Notebook: a nanobody against a PaaI family thioesterase

The target was a PaaI family thioesterase from a Syntrophomonadaceae bacterium, and the binder was a nanobody; residues are numbered sequentially along each chain. The structures and the effects on binding given here were all computed by a structure prediction model, not measured, and may not hold for real binding.

Target sequence: MSAKGKDVKEAFLQALGEWPQCSLFMQSRMISALPEEGSMTISFPVLNTYANPAGSMQAGFYSAAFDNVFGPLCYMATGTPHSVAINLNTEYHRPAFPGDELTITARVVQSGRRKVFMTAKAYNQHDKLVATSSCNYLLLNHNN
Starting binder sequence: EVQLVESGGGLVQAGGSLRLSCVASGITFNNGWTAWYRQPPGNERDWVATIIRDVTAYADSVKGRFTVSRDNAKNTLYLQMNSLEPEDTATYYCWDLGNLIWGQGTLVTVSS

The predicted pose of the binder on its target:
């Protein structure tokens, strides 16, 4: 039996405590945490400093935004901030521009003793798909 | 192989208490999001209580009456339910996000 689940962002934020500096730099804003779906949604403004010479958001900043959702999601799933990304794969489907708002929903796809595989989608303020990403995180403090 | 098994449900009169257990086998609980949910008859599954690391949180409807805890040495999640009300009647499930697994459920019936 599957349901959407209760948004528990307030309980999660209490457990998280302080946001890491990279999340604050990108002005992360928690939208929802849905542990029953294994998902978390965070929004980010596209800042002027992200622009490439063509005026659109540089490819690397998409990956940074995705990683700022994968990190908290992995923490929710495992209870530890001690993890590292093994890979971070991002595909770009639509340009984003300074002044846009990106809403990223990430989901835990598979979780094991030492690795967490996650995927995510980024939508702009017009509900258009901008980018997708996948990653594996390795848990550093797991002794198995 | 890998499962969560709830127990401790049953019939209890209003004002009574029950302690539910959720035992993991084939996996171990970590410090991630681990929670109790309940599904009242004819209704959707609803969040009850959670523990992540050492932080607990509760739905408003159970705050002050229910206590969640986790004993990692026994690989068990607990829900202590006090001052039970008929509205607490539901099938209670445990959920472990770290392993993406639900338990089978245990029925709690609170009579007036």

1. Introducing R53L into the binder was predicted to decrease its affinity for the target. Arg53 sits in CDR2. In the starting design it lay against the target's Tyr75 and Gly79, and its side chain hydrogen-bonded to the backbone of Gly79. No reliable placement emerged for Leu53, so its own contacts cannot be described. The likely reason for the drop is that leucine, being nonpolar, cannot make that side-chain hydrogen bond. The swap was set aside, and the starting design remained the running best.

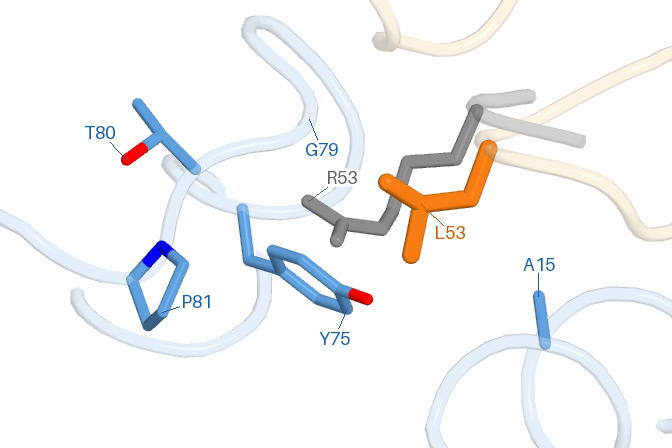
Close-up of R53L, with the old side chain in gray, the new one in orange and the target's residues, including Tyr75 and Gly79, in blue. In every panel, a dashed line is a polar contact in that particular model; the text goes by what most predictions agree on, which may be fewer bonds.

2. With V55P in place, predicted binding fell sharply. Val55, also in CDR2, had rested on the target's Gln14 and Ala15, a small nonpolar side chain against a mixed patch of helix. The model gave no dependable position for Pro55. Proline is more rigid than valine, so it may have disturbed the loop that carries this contact, though that is only an inference. Val55 was kept.

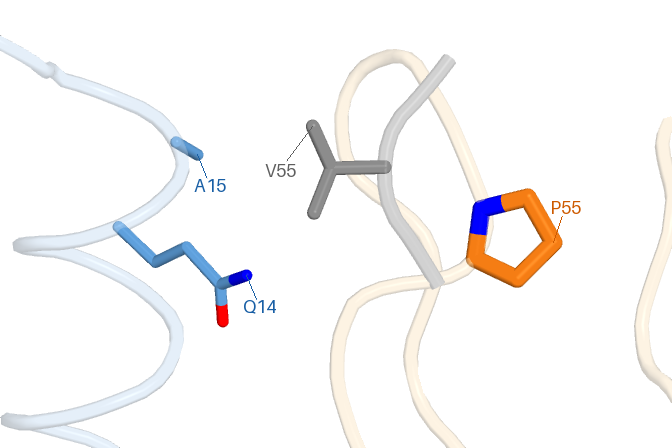
Close-up of V55P, with the target's Gln14 and Ala15.

3. The next variant was the binder carrying two swaps, G32W in CDR1 and I52V in CDR2, which was modelled to underperform the running best by a wide margin. Gly32 had paired with the target's Thr78 through a hydrogen bond between the two backbones, while Ile52 had packed on Ala15 and Met76. Neither new residue could be placed with confidence. Tryptophan is far bulkier than glycine and may not have fitted so close to the target's backbone, but the two swaps came together and their shares cannot be separated. Neither was carried forward.

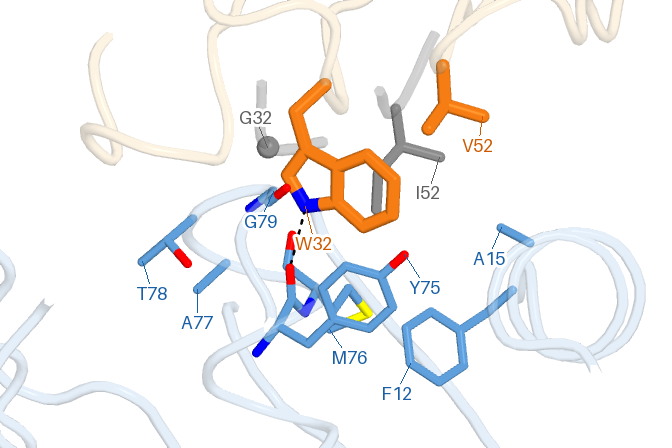
Close-up of G32W and I52V, with target residues including Ala15, Met76 and Thr78.

4. Introducing N31V and R53L together was predicted to decrease the binder's affinity for the target by a large margin. Asn31, in CDR1, had made only marginal contact with the target's Thr78 and Gly79. Arg53 again gave up its packing on Tyr75 and Gly79 and its hydrogen bond to the Gly79 backbone, and the model was unsure where either new side chain went. R53L alone had already been predicted to weaken binding, and losing arginine's polar contact probably contributed here too. What N31V added is unknown, since it was not tried alone. The running best stood.

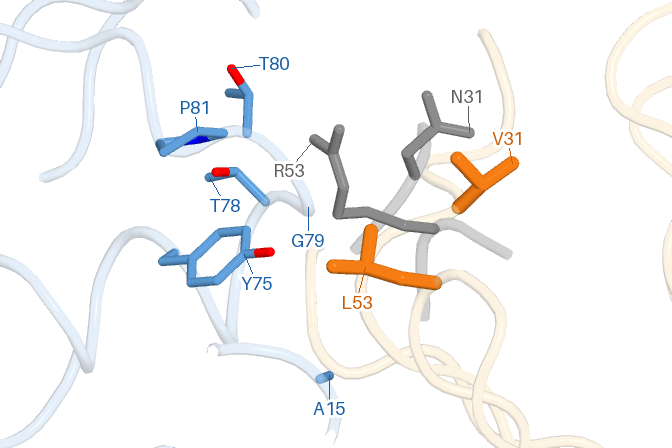
Close-up of N31V and R53L, with target residues including Tyr75, Thr78 and Gly79.

5. With R53M and A57W in place, both in CDR2, predicted binding fell. Methionine is long and flexible, as arginine is, but it carries no charge and cannot replace the hydrogen bond to the target's Gly79 backbone, which may be why it did not serve. Ala57 had hardly met the target, coming near only Ala11, and tryptophan there is a very large addition. Neither residue settled into a trustworthy position, and the pair does not show which swap did more harm. Both were dropped.

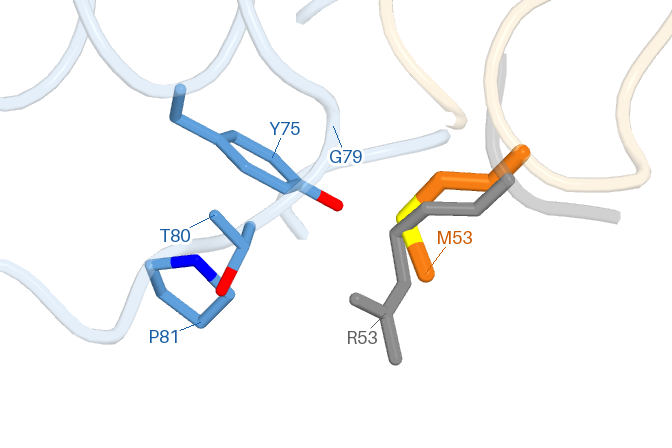
Close-up of R53M, with target residues including Tyr75 and Gly79.

6. This variant was the binder carrying L100T, which was modelled to fall far short of the running best in binding the target. Leu100, in CDR3, had packed on the target's Val108 and Gln110, part of a strand. Thr100 had no clear placement. Threonine is smaller and more polar than leucine, so it would be expected to cover a nonpolar neighbor such as Val108 less well. As the only swap made, it accounts for the whole predicted loss. Leu100 was retained.

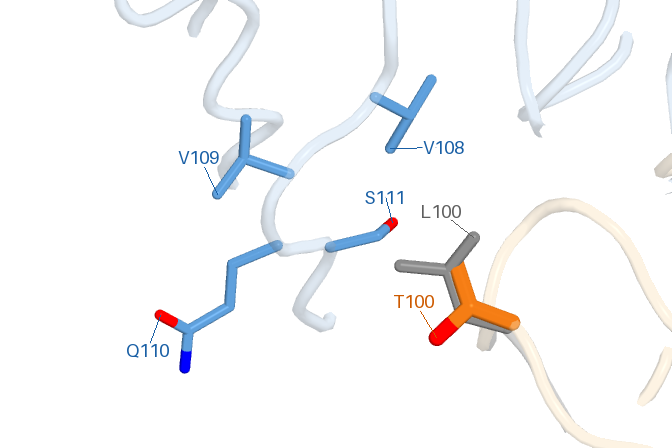
Close-up of L100T, the variant laid onto the earlier design's pose, with target residues including Val108 and Gln110.

7. Introducing I52L and G98L into the binder was predicted to increase its affinity for the target. Leu52, in CDR2, kept the contacts isoleucine had made with the target's Ala15 and Met76 and added Phe12. In CDR3, Gly98 had offered only a backbone hydrogen bond to Ser111; Leu98 kept that bond and also packed on Ala77, Thr78 and Ser111. Elsewhere, the binder's Tyr37 gained a hydrogen bond to Glu36 and Leu97 reached Gly38, while Trp47 lost Val8 and Leu100 lost Gln110. The extra nonpolar surface probably helped, but the two swaps were not separated. Both were carried forward, making this the new running best.

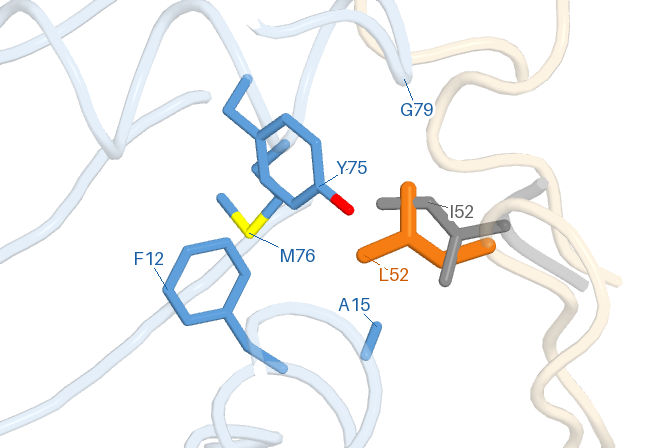
Close-up of I52L, with target residues including Phe12, Ala15 and Met76.

8. With T28E and V55I in place, predicted binding fell. Thr28, in CDR1, had only grazed the target's Arg113, and Glu28 made no steady contact at all, despite a charge opposite to arginine's. Ile55, one carbon larger than valine, packed on the same Gln14 and Ala15 as before. These contacts hardly explain the drop, and the pair leaves open which swap was responsible. Thr28 and Val55 stayed.

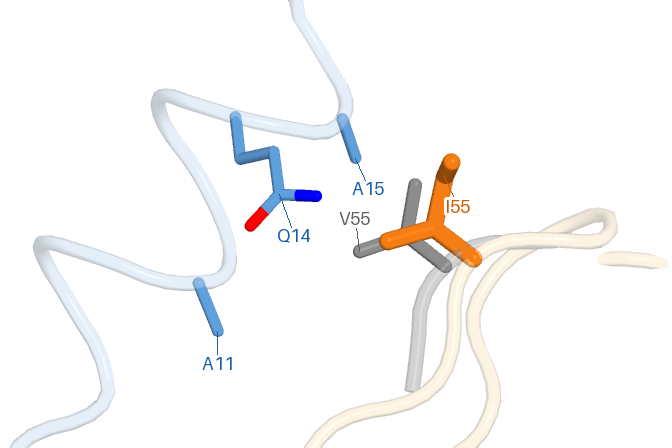
Close-up of V55I, with the target's Ala11, Gln14 and Ala15.

9. This variant was the running best carrying L52N and L98V, and it was modelled to bind the target far less well. Leu52 had packed on the target's Phe12, Ala15 and Met76; Leu98 had packed on Ala77, Thr78 and Ser111 and hydrogen-bonded to Ser111 through its backbone. The model was confident of neither replacement's position. Asparagine is polar and suits a largely nonpolar pocket poorly, which may account for part of the loss, while valine is merely a smaller nonpolar side chain. Their effects remain entangled. Both leucines were kept.

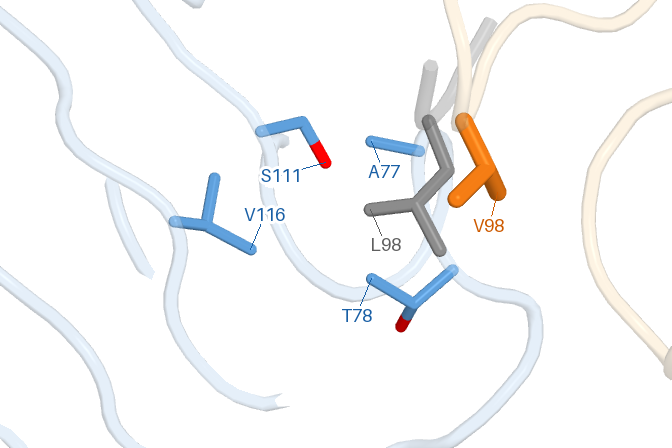
Close-up of L98V, with the target's Ala77, Thr78, Ser111 and Val116.

10. Introducing V55A into the binder was predicted to decrease its affinity for the target. Ala55 still touched the target's Ala15 but no longer reached Gln14, and the binder's Leu98 lost its packing on Thr78. Alanine is smaller than valine, so the simplest inference is that it left part of this contact unfilled. With no other swap present, the predicted loss belongs to V55A alone. Valine was kept at 55.

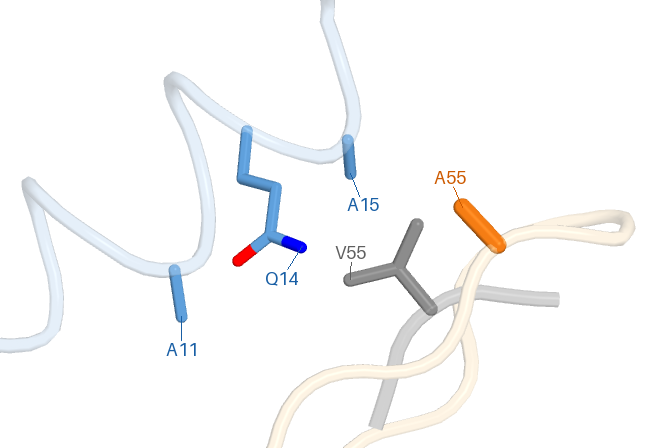
Close-up of V55A, with the target's Ala11, Gln14 and Ala15.

11. With N31F and L52Y in place, predicted binding fell steeply. In the running best, Asn31 of CDR1 packed on the target's Gly79, and Leu52 of CDR2 sat against Phe12, Ala15 and Met76. Both replacements are larger and aromatic, and neither found a position the model could support. Tyrosine may be too big for the space leucine filled, but phenylalanine arrived at the same time and could equally be at fault. Neither swap was carried forward.

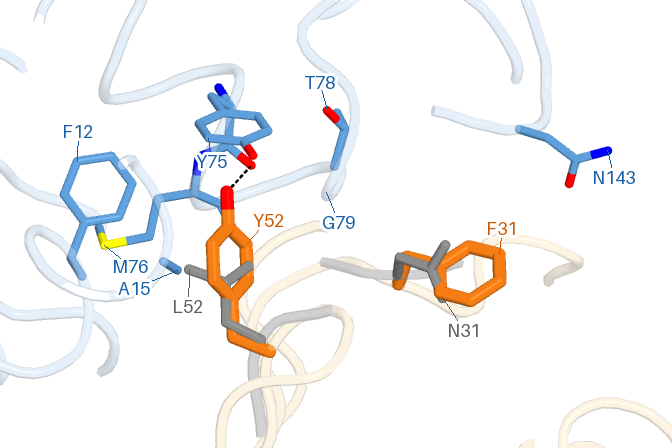
Close-up of N31F and L52Y, with target residues including Phe12, Ala15, Met76 and Gly79.

12. The next variant was the running best carrying two neighboring CDR3 swaps, L97F and L98Y, and it was modelled to be much the weaker binder. Leu97 had packed on the target's Pro35, Gly38, Met76 and Ala77, and Leu98 on Ala77, Thr78 and Ser111. With the aromatic pair, the model reached no firm answer about how either residue meets the target. Two bulkier side chains side by side may have been more than this surface could take in, though the result does not say which mattered. The leucines remained.

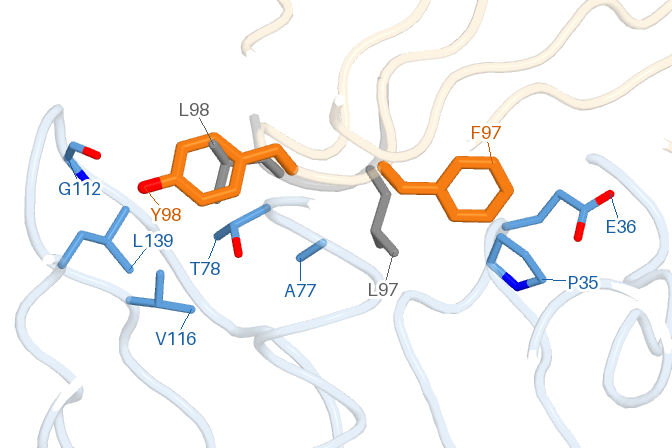
Close-up of L97F and L98Y, the variant laid onto the earlier design's pose, with target residues including Pro35, Ala77 and Thr78.

13. Introducing A57T and L98I into the binder was predicted to decrease its affinity for the target by a large margin. Yet the contacts looked richer. Thr57, in CDR2, packed on the target's Ala11, which alanine had scarcely met. Ile98 kept Ala77, Thr78, Ser111 and the backbone hydrogen bond to Ser111, and added Val116. The binder's Asn30 also gained a hydrogen bond to the backbone of Ala77. Nothing in this list explains the loss, and the two swaps were not separated. Ala57 and Leu98 were kept.

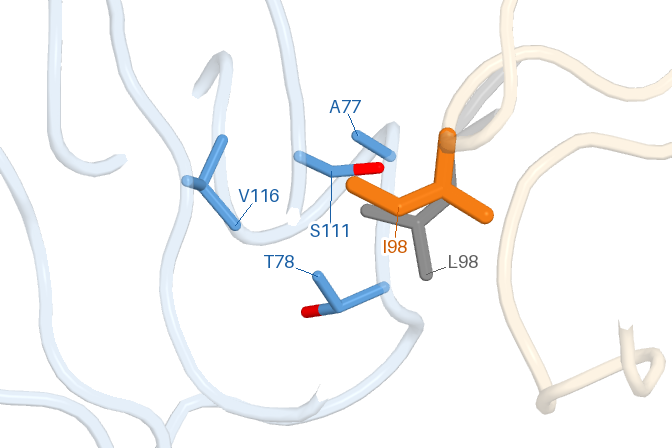
Close-up of L98I, with the target's Ala77, Thr78, Ser111 and Val116.

14. With R53L in place, this time in the improved background, predicted binding fell sharply. Arg53 had still packed on the target's Tyr75 and Gly79 and hydrogen-bonded to the backbone of Gly79, whereas Leu53 again had no dependable placement. The same inference holds as before: a nonpolar side chain cannot supply the polar contact arginine makes. The gains at positions 52 and 98 did not make Arg53 expendable in the model. It stayed.

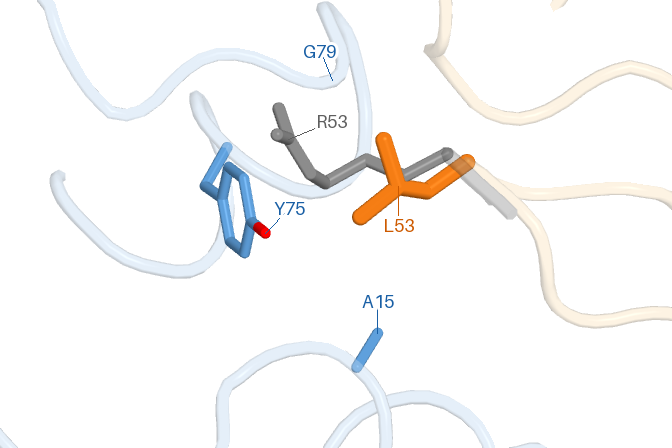
Close-up of R53L, with the target's Ala15, Tyr75 and Gly79.

15. This variant was the running best carrying L98I alone, and it was modelled to underperform by a wide margin. Ile98 held on to the target's Ala77 and Ser111, including the backbone hydrogen bond to Ser111, and gained Val116 but lost Thr78. Leucine and isoleucine are equally nonpolar and have the same number of atoms, so neither size nor polarity accounts for the result, and the modest exchange of contacts does not clearly do so either. Position 98 appears sensitive to side-chain shape. Leu98 was retained.

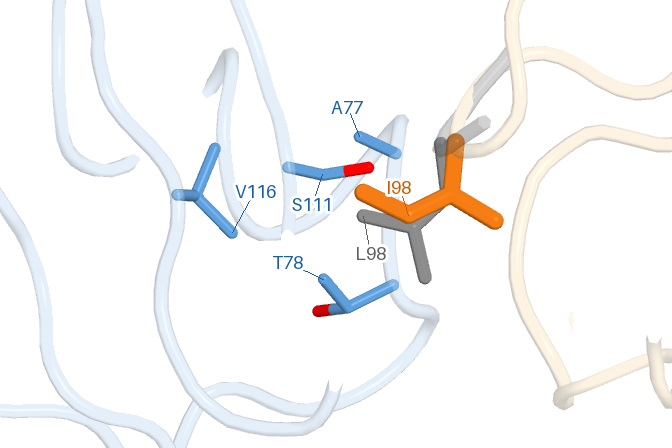
Close-up of L98I, with the target's Ala77, Thr78, Ser111 and Val116.

16. Introducing W33Y into the binder was predicted to increase its affinity for the target. Trp33, in CDR1, had packed on the target's Val8, Ala11, Pro35 and Met76 and shared a backbone-to-backbone hydrogen bond with Met76. Tyr33 kept all of these except Ala11 and added a hydrogen bond to Glu36. The binder's Val55 now touched Ala11, and Tyr37 packed on Ala3. Tyrosine is smaller than tryptophan but still aromatic, and its hydroxyl probably suits the neighboring acidic residue. The swap was carried forward as part of the new running best.

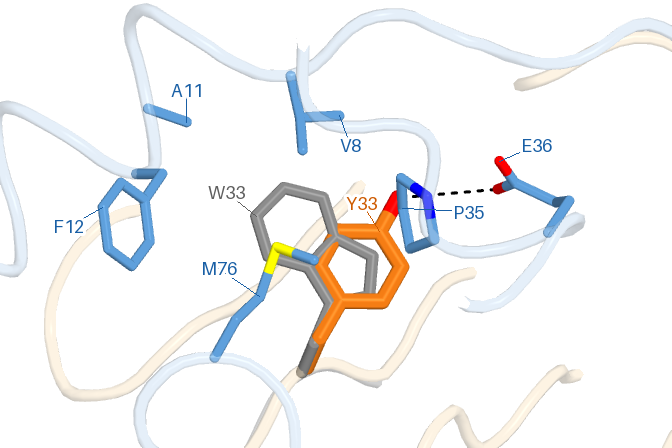
Close-up of W33Y, with target residues including Val8, Pro35, Glu36 and Met76.

17. With G32P and N99R in place, predicted binding fell steeply. Gly32, in CDR1, had formed its backbone-to-backbone hydrogen bond with the target's Thr78, and Asn99, in CDR3, had hydrogen-bonded to Ser111. Neither Pro32 nor Arg99 was placed with any certainty. Proline is bulkier and more rigid than glycine, which may have upset the close backbone pairing; arginine is also much larger than asparagine and charged. The two effects cannot be told apart. Neither swap was kept.

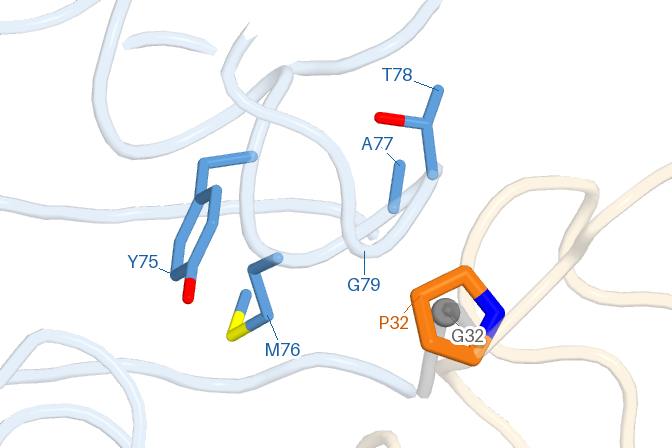
Close-up of G32P, the variant laid onto the earlier design's pose, with target residues including Met76, Ala77 and Thr78.

The overall best was therefore the starting design with I52L, G98L and W33Y, predicted to bind far better than the start.

Final binder sequence: EVQLVESGGGLVQAGGSLRLSCVASGITFNNGYTAWYRQPPGNERDWVATILRDVTAYADSVKGRFTVSRDNAKNTLYLQMNSLEPEDTATYYCWDLLNLIWGQGTLVTVSS

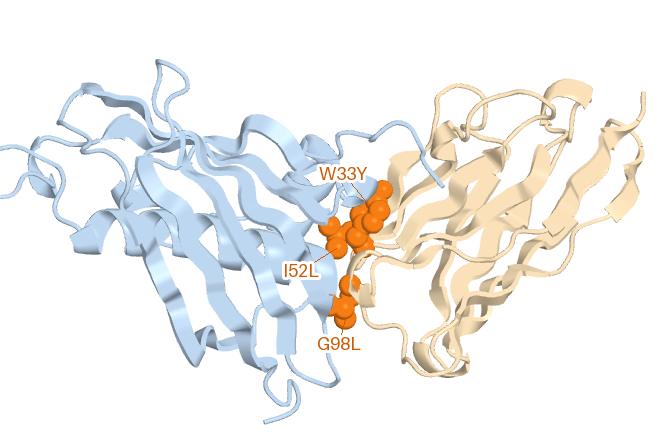
The whole final complex, with the target in pale blue, the binder in pale orange and the side chains that differ from the start as orange spheres.

What this target wants from a binder, as far as the predictions go, is a nonpolar core framed by a few well-placed polar contacts. In CDR2, they favor leucine at 52, against Phe12, Ala15 and Met76; asparagine and tyrosine fared badly there, though always beside another swap. Position 55 favors valine: alanine lost ground by itself, as did rigid proline, while isoleucine was tested only in a pair. Position 53 favors arginine, for its contacts with Tyr75 and Gly79. Leucine failed there alone in two backgrounds, and methionine did no better in company.

In CDR3, the predictions favor leucine at 98, facing Ala77, Thr78 and Ser111. Isoleucine alone was costly even though it kept most contacts, so a similar side chain should not be assumed equivalent. Leucine at 100 is favored over threonine beside Val108. Leucine at 97 is best left in place, although its only replacement came with a change at 98.

In CDR1, tyrosine at 33 is favored for combining aromatic packing with a hydrogen bond to Glu36. Glycine at 32 seems worth keeping for its backbone pairing with Thr78, since tryptophan and proline both accompanied large losses, each alongside a second swap. What to avoid, then, is bulk at 32, loss of the polar group at 53, and trimming or stiffening at 55. A longer list of contacts is not enough by itself: one variant gained several and was still predicted to bind much worse.